Researcher: The target is the UPF0225 protein Ga0123461_0408 from Zetaproteobacteria, or possibly one domain of it: MGTDKTCPCGSGRSFASCCEPTILGAVAVTPEALMRSRYSAYVLGYWDYLHESWHPKTRPSRVSPTSTDWLGLTIVKTTSSTVEFIAGFREDSKVMVLHETSRFEQVDGNWRYLDGDCDVSEAGRNSSCPCGSGVKTKRCCGRP

The starting design is a 79-residue minibinder: MRFAFRLPVVISDGGGEPVEYYVNVTYEVDEDGNRSYKFKRGPYYPDDERAPLPDLDDLPADALAELRRAMDRIVRLIQ

Co-folded model of the target and the binder:
Amino acid sequence: MGTDKTCPCGSGRSFASCCEPTILGAVAVTPEALMRSRYSAYVLGYWDYLHESWHPKTRPSRVSPTSTDWLGLTIVKTTSSTVEFIAGFREDSKVMVLHETSRFEQVDGNWRYLDGDCDVSEAGRNSSCPCGSGVKTKRCCGRP
Amino acid sequence: MRFAFRLPVVISDGGGEPVEYYVNVTYEVDEDGNRSYKFKRGPYYPDDERAPLPDLDDLPADALAELRRAMDRIVRLIQ
């Protein structure tokens, strides 16, 4: 069922009105909608959805459950077929940044995640926190 | 320190048998201990630009530990 909780994707909408319908089978209208739904799926553990929303040509043979501590998603730029985003995650008490430009294609009218150029680094202590709060990392997710 | 290496990825394209491909990764730890790595998340191909794994016996212990940690992180992000 839907939830009143705020969507993990950072849209400001509830999960039930943002990503949940797409995860449950509604067609994503845009690459951004698909990307947001895939991020929420990583946060909430919808592994079969991640596999199904992947382009058949590039999907891994399985999507294994993982427990990545995702901190937030920020959409940087979109085109008709790409999404550039930043996702924060925590590993071993370090705040990390995934910076990806993801590419998407339609398969039978449904957007699918094709591939992406990924750059992963540690968040700078004095840089804006990758969670999207607008606060320096050392004052936000990077607090001891 | 800086490493260039490759990771195997198994892709199923609807055929009967999965196909093993490789992702080229560059991993770097700067003088302040900040870690970064770049890779392409699919498509995964065995291509001519792949970097072999370094000879692990020739690495200092601290470099080997960092390489192992980087590979573990990248594997979780690539799938």

What is the site like?

Modeller: It includes a target strand running from Y113 to E122, other strand residues such as F89, E91 and E100, helix residue Y42, and loop residues between W54 and W70. Every structure and binding outcome here is predicted, not measured. Each round is compared with the parent sequence, the best design so far.

Researcher: The starting design has no reliable pose, so its contacts are unknown. What is the expected binding outcome of Y37V/R41L, in its third strand?

Modeller: Probably diminished binding. Two long side chains become smaller and aliphatic, but the pose stays uncertain and offers no explanation.

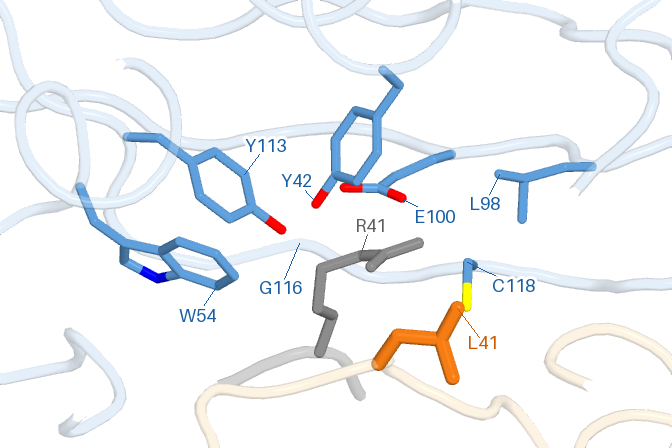
Binder R41L, with the old side chain gray, the new one orange, and target residues including W54, E100 and Y113 blue. Each close-up shows one of several predicted models, with close polar atoms joined by dashes; some don't hold up in repeat predictions, and the text doesn't count them.

Researcher: Characterise the binding outcome of I11R/R76F, in the binder's first strand and helix.

Modeller: Essentially unchanged binding is predicted, so the parent sequence stays. Adding a positive charge in one place and removing one elsewhere leaves the placement unresolved.

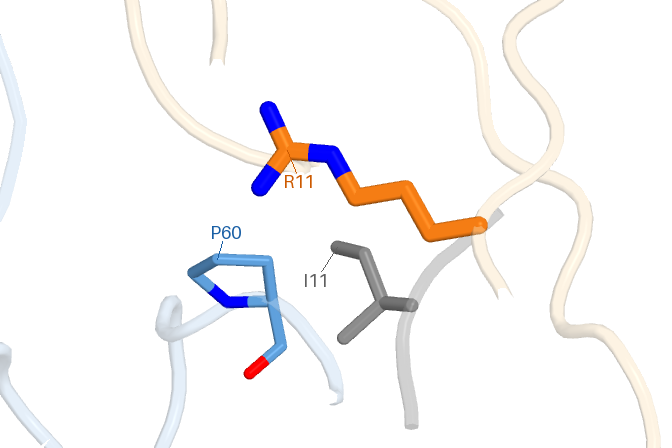
Binder I11R near target P60, with the old binder overlaid on the new pose.

Researcher: Any binding penalty from K38F/Q79S, in the third strand and at the binder's C terminus?

Modeller: Yes, a predicted penalty. There are no trustworthy contacts to implicate either the added ring or the shortened terminal side chain.

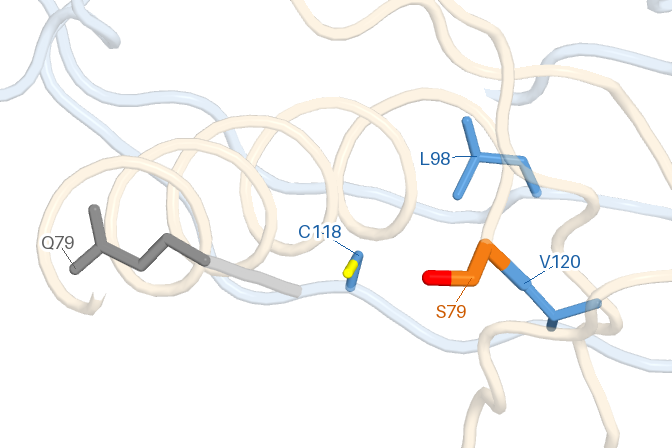
Binder Q79S near target L98, C118 and V120, with the old binder overlaid on the new pose.

Researcher: S12T/V29E/R41Q/L77R alters a loop, two strands and the helix. Would it be preferred over the parent sequence?

Modeller: No, the parent is predicted to bind better. Two hydrophobic residues become charged and an arginine becomes neutral, but no dependable pose shows what matters.

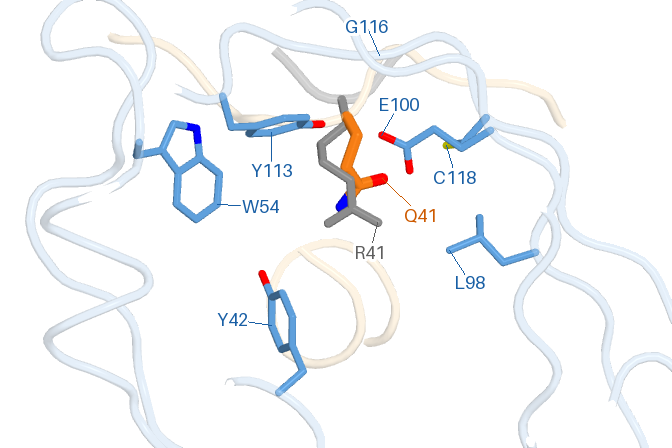
Binder R41Q among target residues including W54, E100 and Y113.

Researcher: What is the expected outcome of D13Y/K40W, in a loop and the third strand?

Modeller: Probably diminished binding. Trading these charges for large aromatic rings does not settle the binder's position.

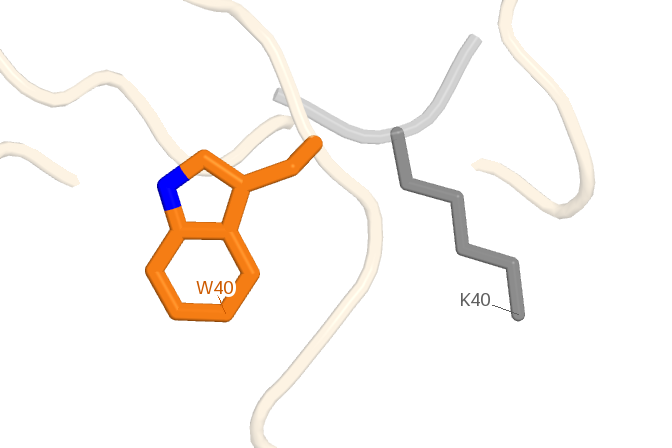
Binder K40W, with the old binder overlaid on the new pose and no target residue near enough to draw.

Researcher: Characterise the outcome of K40Y/R41Y, which replaces adjacent positive charges in the third strand with tyrosines.

Modeller: Impaired binding is predicted, still without a reliable pose to interpret.

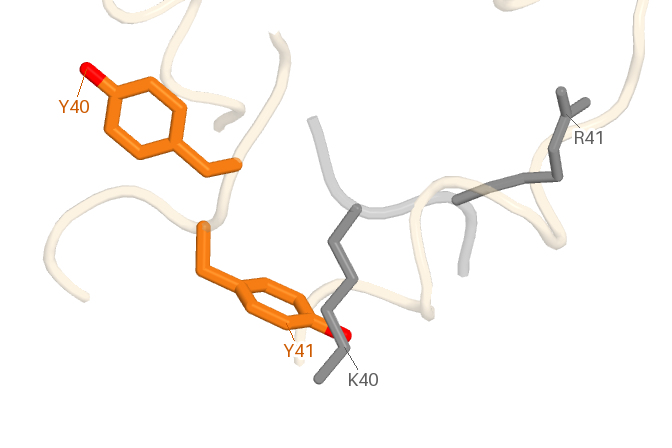
Binder K40Y/R41Y, with the old binder overlaid on the new pose and no target residue near enough to draw.

Researcher: Any penalty from Y37E/P43K/R76H/Q79F, spanning the third strand, the following loop, the helix and the terminus?

Modeller: Yes, a computed penalty, with contacts too uncertain to explain it. The starting design remains the parent sequence.

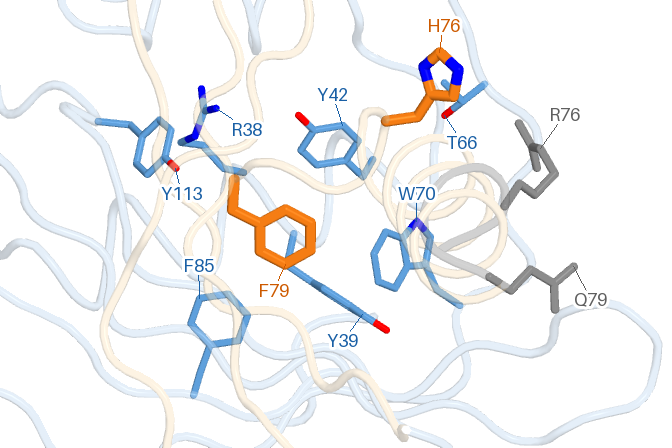
Binder R76H/Q79F near target residues including Y42, T66 and W70, with the old binder overlaid on the new pose.

Researcher: Would V10E/K38R, in the first and third strands, be preferred for engaging the target?

Modeller: Yes, it is predicted to bind better and becomes the parent sequence. A credible pose appears: binder E10 makes a backbone-to-backbone hydrogen bond with target S61, and binder R38 rests against target D119. That hydrogen bond does not require glutamate, so the benefit may be indirect, and neither substitution can be credited alone.

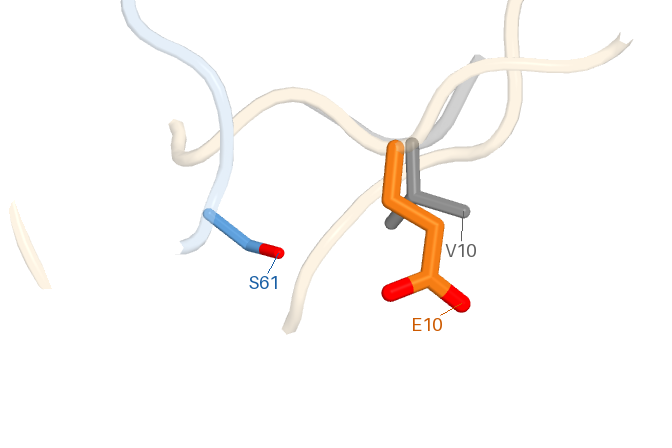
Binder V10E beside target S61.

Researcher: Binder R41 now lies against target W54, Y113 and C118, forms a salt bridge with E100, and hydrogen-bonds to Y113 and, backbone to backbone, G116. Binder Q79 hydrogen-bonds with target Y42 and S64. What is the expected outcome of R41M/Q79K?

Modeller: Probably greatly diminished binding, and the pose becomes unreliable. Methionine cannot reproduce arginine's salt bridge or side-chain hydrogen bond, a plausible cause, though Q79K may contribute.

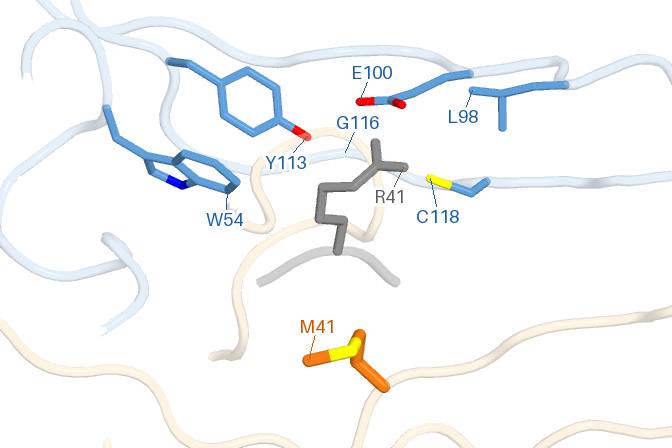
Binder R41M overlaid on the parent's pose, near target residues including W54, E100 and Y113.

Researcher: Binder Y21, in the second strand, has no steady target contact, while helix residue R73 forms salt bridges with target E91 and D92. Characterise the outcome of Y21G/R73L.

Modeller: Greatly improved binding is predicted, and both substitutions carry forward. Binder L73 sits against target F89 and E91. Binder S12 and F39 gain contact with target R59 and V120 respectively, while binder R41 loses target C118. Covering the phenylalanine may be worth more than the salt bridges, although Y21G could act indirectly.

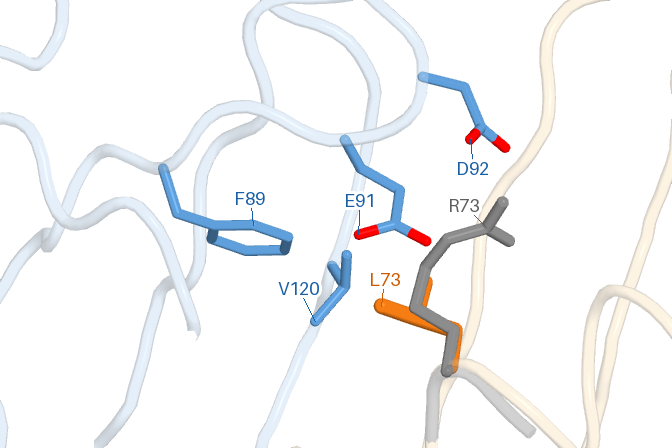
Binder R73L with target F89, E91, D92 and V120.

Researcher: Binder I11 grazes the target loop from K57 to S61, and binder S12 shares a backbone hydrogen bond with target R59. Any penalty from I11V/S12Y?

Modeller: None predicted, and no bonus either, so the parent sequence stays. Binder Y12 leans on target S61 and loses that bond, while binder E10 gains a hydrogen bond to target S61, and binder R41 and Y44 meet target C118 and P60 respectively. Gains and losses may cancel.

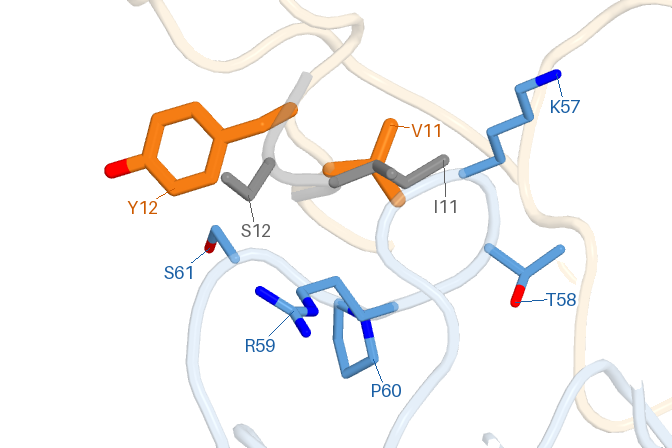
Binder I11V/S12Y beside target residues K57 to S61.

Researcher: Would F3I/I11V/E20I/Y27V be preferred? Of these binder residues in the first two strands, only I11 has even a light, steady contact with the target.

Modeller: Yes, it is modelled to bind better and becomes the parent sequence. Binder V11 skims target R59 to S61, and the other three still make no steady contact. Binder R76 gains a hydrogen bond to target T68, while binder S12 loses packing against target R59. Isoleucine and valine favor strands, so the binder's own sheet may benefit.

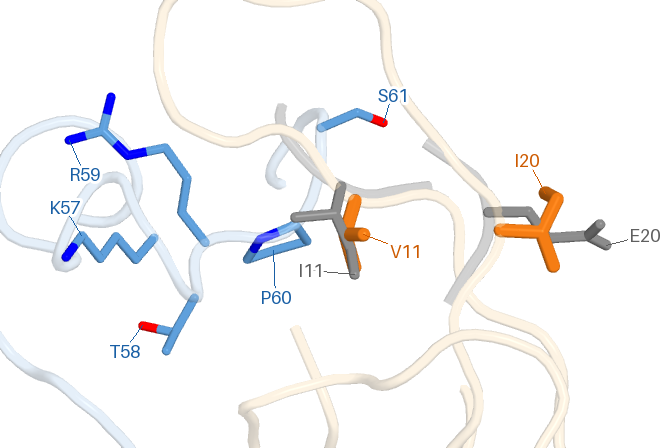
Binder I11V/E20I with target residues K57 to S61.

Researcher: Binder R35, in the third strand, forms a salt bridge with target E122 but lies near positively charged target K94. Binder I78, in the helix, brushes target W54. What is the expected outcome of R35W/I78Y?

Modeller: Probably much weaker binding, with no dependable pose. Tryptophan forfeits the charge pair, and tyrosine may be too bulky near target W54. Either could be responsible.

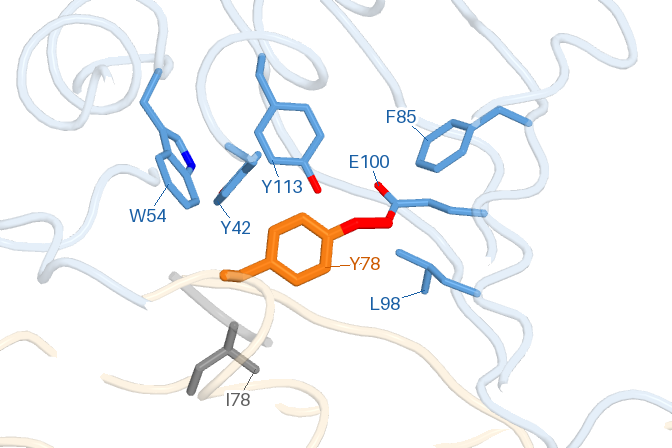
Binder I78Y among target residues including Y42, W54 and F85.

Researcher: Binder D13 lightly contacts target P56, and binder Y37 rests on target V120, pairing backbones with it. Characterise the outcome of D13T/Y37F.

Modeller: Severely impaired binding is predicted. Binder F37 keeps both interactions, T13 has no steady contact, binder S12 loses packing against target S61, and binder R38 gains a salt bridge with target D119. These modest shifts do not explain so large a loss.

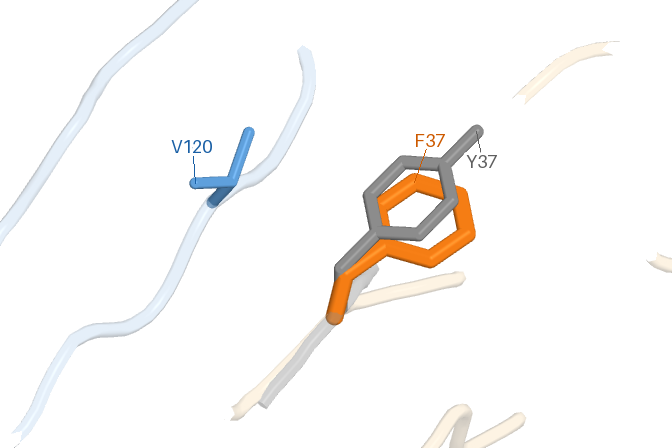
Binder Y37F beside target V120.

Researcher: Any penalty from D13L/P43T? Both are binder loop positions, with D13 grazing target P56 and P43 lying against target T58 and D115.

Modeller: None; it's a predicted bonus, and both are kept. Binder L13 only brushes target P56 and K57, as binder T43 does target D115. Elsewhere, binder V9 meets target P60, binder S12 hydrogen-bonds to target S61, and binder K40 forms a salt bridge with target D117 and no longer sits near positive target R103. Binder R76 loses its bond to target T68. Removing proline might let the neighbouring strand settle, but its effect is not isolated.

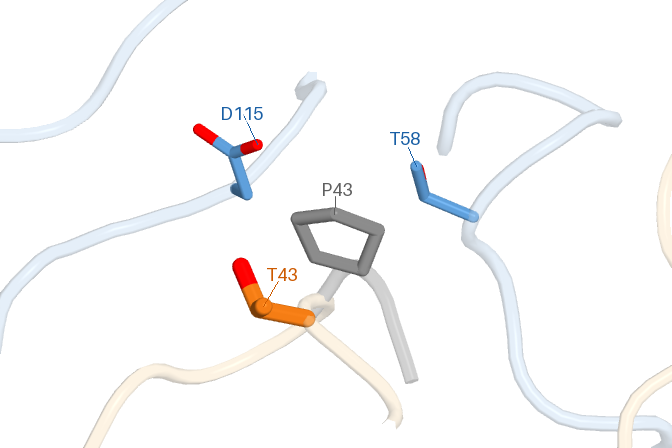
Binder P43T with target T58 and D115.

Researcher: Binder V11 and G14 skim the target loop, binder R35 pairs with target E122, and A63 in the binder's helix has no steady contact. Would V11L/G14D/R35K/A63E be preferred?

Modeller: No, the parent sequence is predicted to bind far better. Binder L11 still skims the loop, D14 and E63 make no steady contact, and K35 only grazes target V120 to E122. The shorter lysine keeps the charge but loses the salt bridge, which may matter, as may losing a flexible loop glycine.

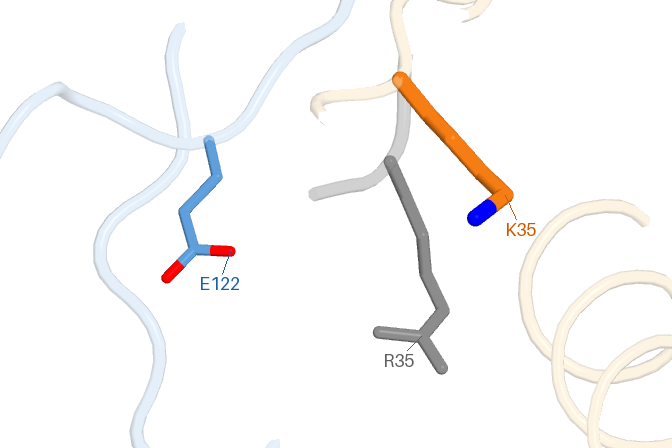
Binder R35K beside target E122.

Researcher: Binder K40 pairs with target D117, and binder L77, in the helix, nestles against target W70 and F89. What is the expected outcome of K40S/L77Y?

Modeller: Probably sharply diminished binding, and the placement becomes uncertain. Serine cannot make the salt bridge, and tyrosine may fit poorly where leucine meets those rings.

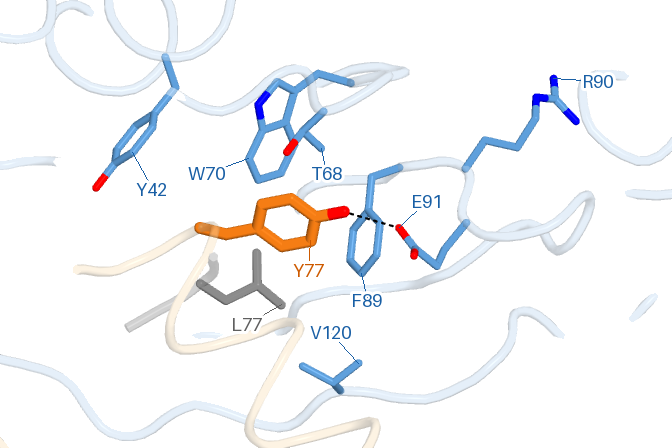
Binder L77Y among target residues including W70, F89 and V120.

Researcher: Characterise the outcome of L13W/S36N/K40L/R41G. Binder L13 brushes target P56 and K57, and binder S36 brushes target V120 and S121. Binder K40 and R41 hold the salt bridges to target D117 and E100.

Modeller: Greatly impaired binding is predicted, without a reliable pose. Losing both bridges and arginine's contact with the aromatic rings is a likely reason, though the substitutions cannot be separated.

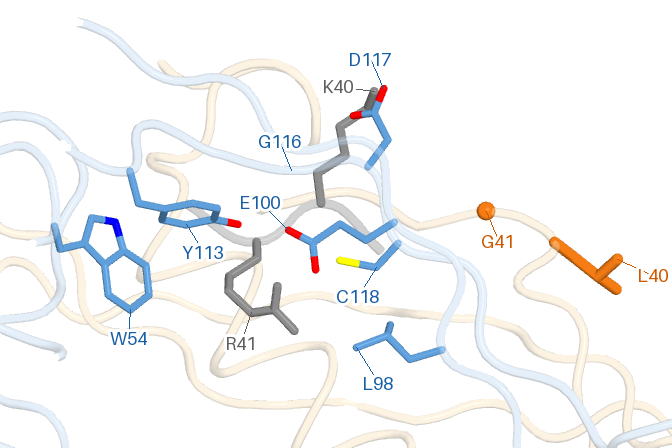
Binder K40L/R41G overlaid on the parent's pose, near target residues including W54, E100, Y113 and D117.

Researcher: Which design is best overall?

Modeller: The one carrying F3I/V10E/I11V/D13L/E20I/Y21G/Y27V/K38R/P43T/R73L, which has a confidently modelled interface and is predicted to bind far better than the start: MRIAFRLPVEVSLGGGEPVIGYVNVTVEVDEDGNRSYRFKRGTYYPDDERAPLPDLDDLPADALAELRRAMDLIVRLIQ

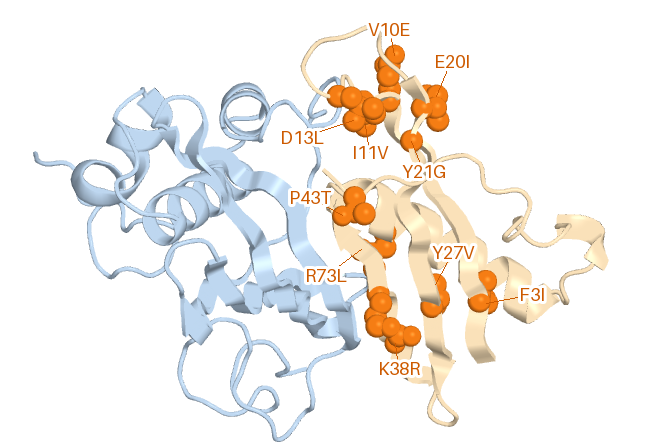
The final complex, with the target pale blue, the binder pale orange, and side chains that differ from the start as orange spheres.

Researcher: What does this target want from a binder?

Modeller: The predictions favor a strand that pairs backbones with the target's, joining binder Y37, F39 and R41 to target V120, C118 and G116. The binder's two aromatic side chains cover target V120 and C118, while binder R35, K40 and R41 supply positive charges for target E122, D117 and E100. That last arginine also lies against target W54 and Y113.

On the binder's helix, they favor leucines at 73 and 77 against the patch formed by target F89 and W70, with binder R76 pairing with target E91 and polar Q79 bonding to target Y42 and S64. Binder V9, E10, S12 and Y44 hold the target's T58 to S61 loop through packing and hydrogen bonds.

They disfavor removing the strand's positive charges, even exchanging R35 for lysine, and placing tyrosine at binder position 77 or 78. The mild-looking D13T/Y37F also fares badly. Every round combines substitutions, so these preferences at single positions remain inferences.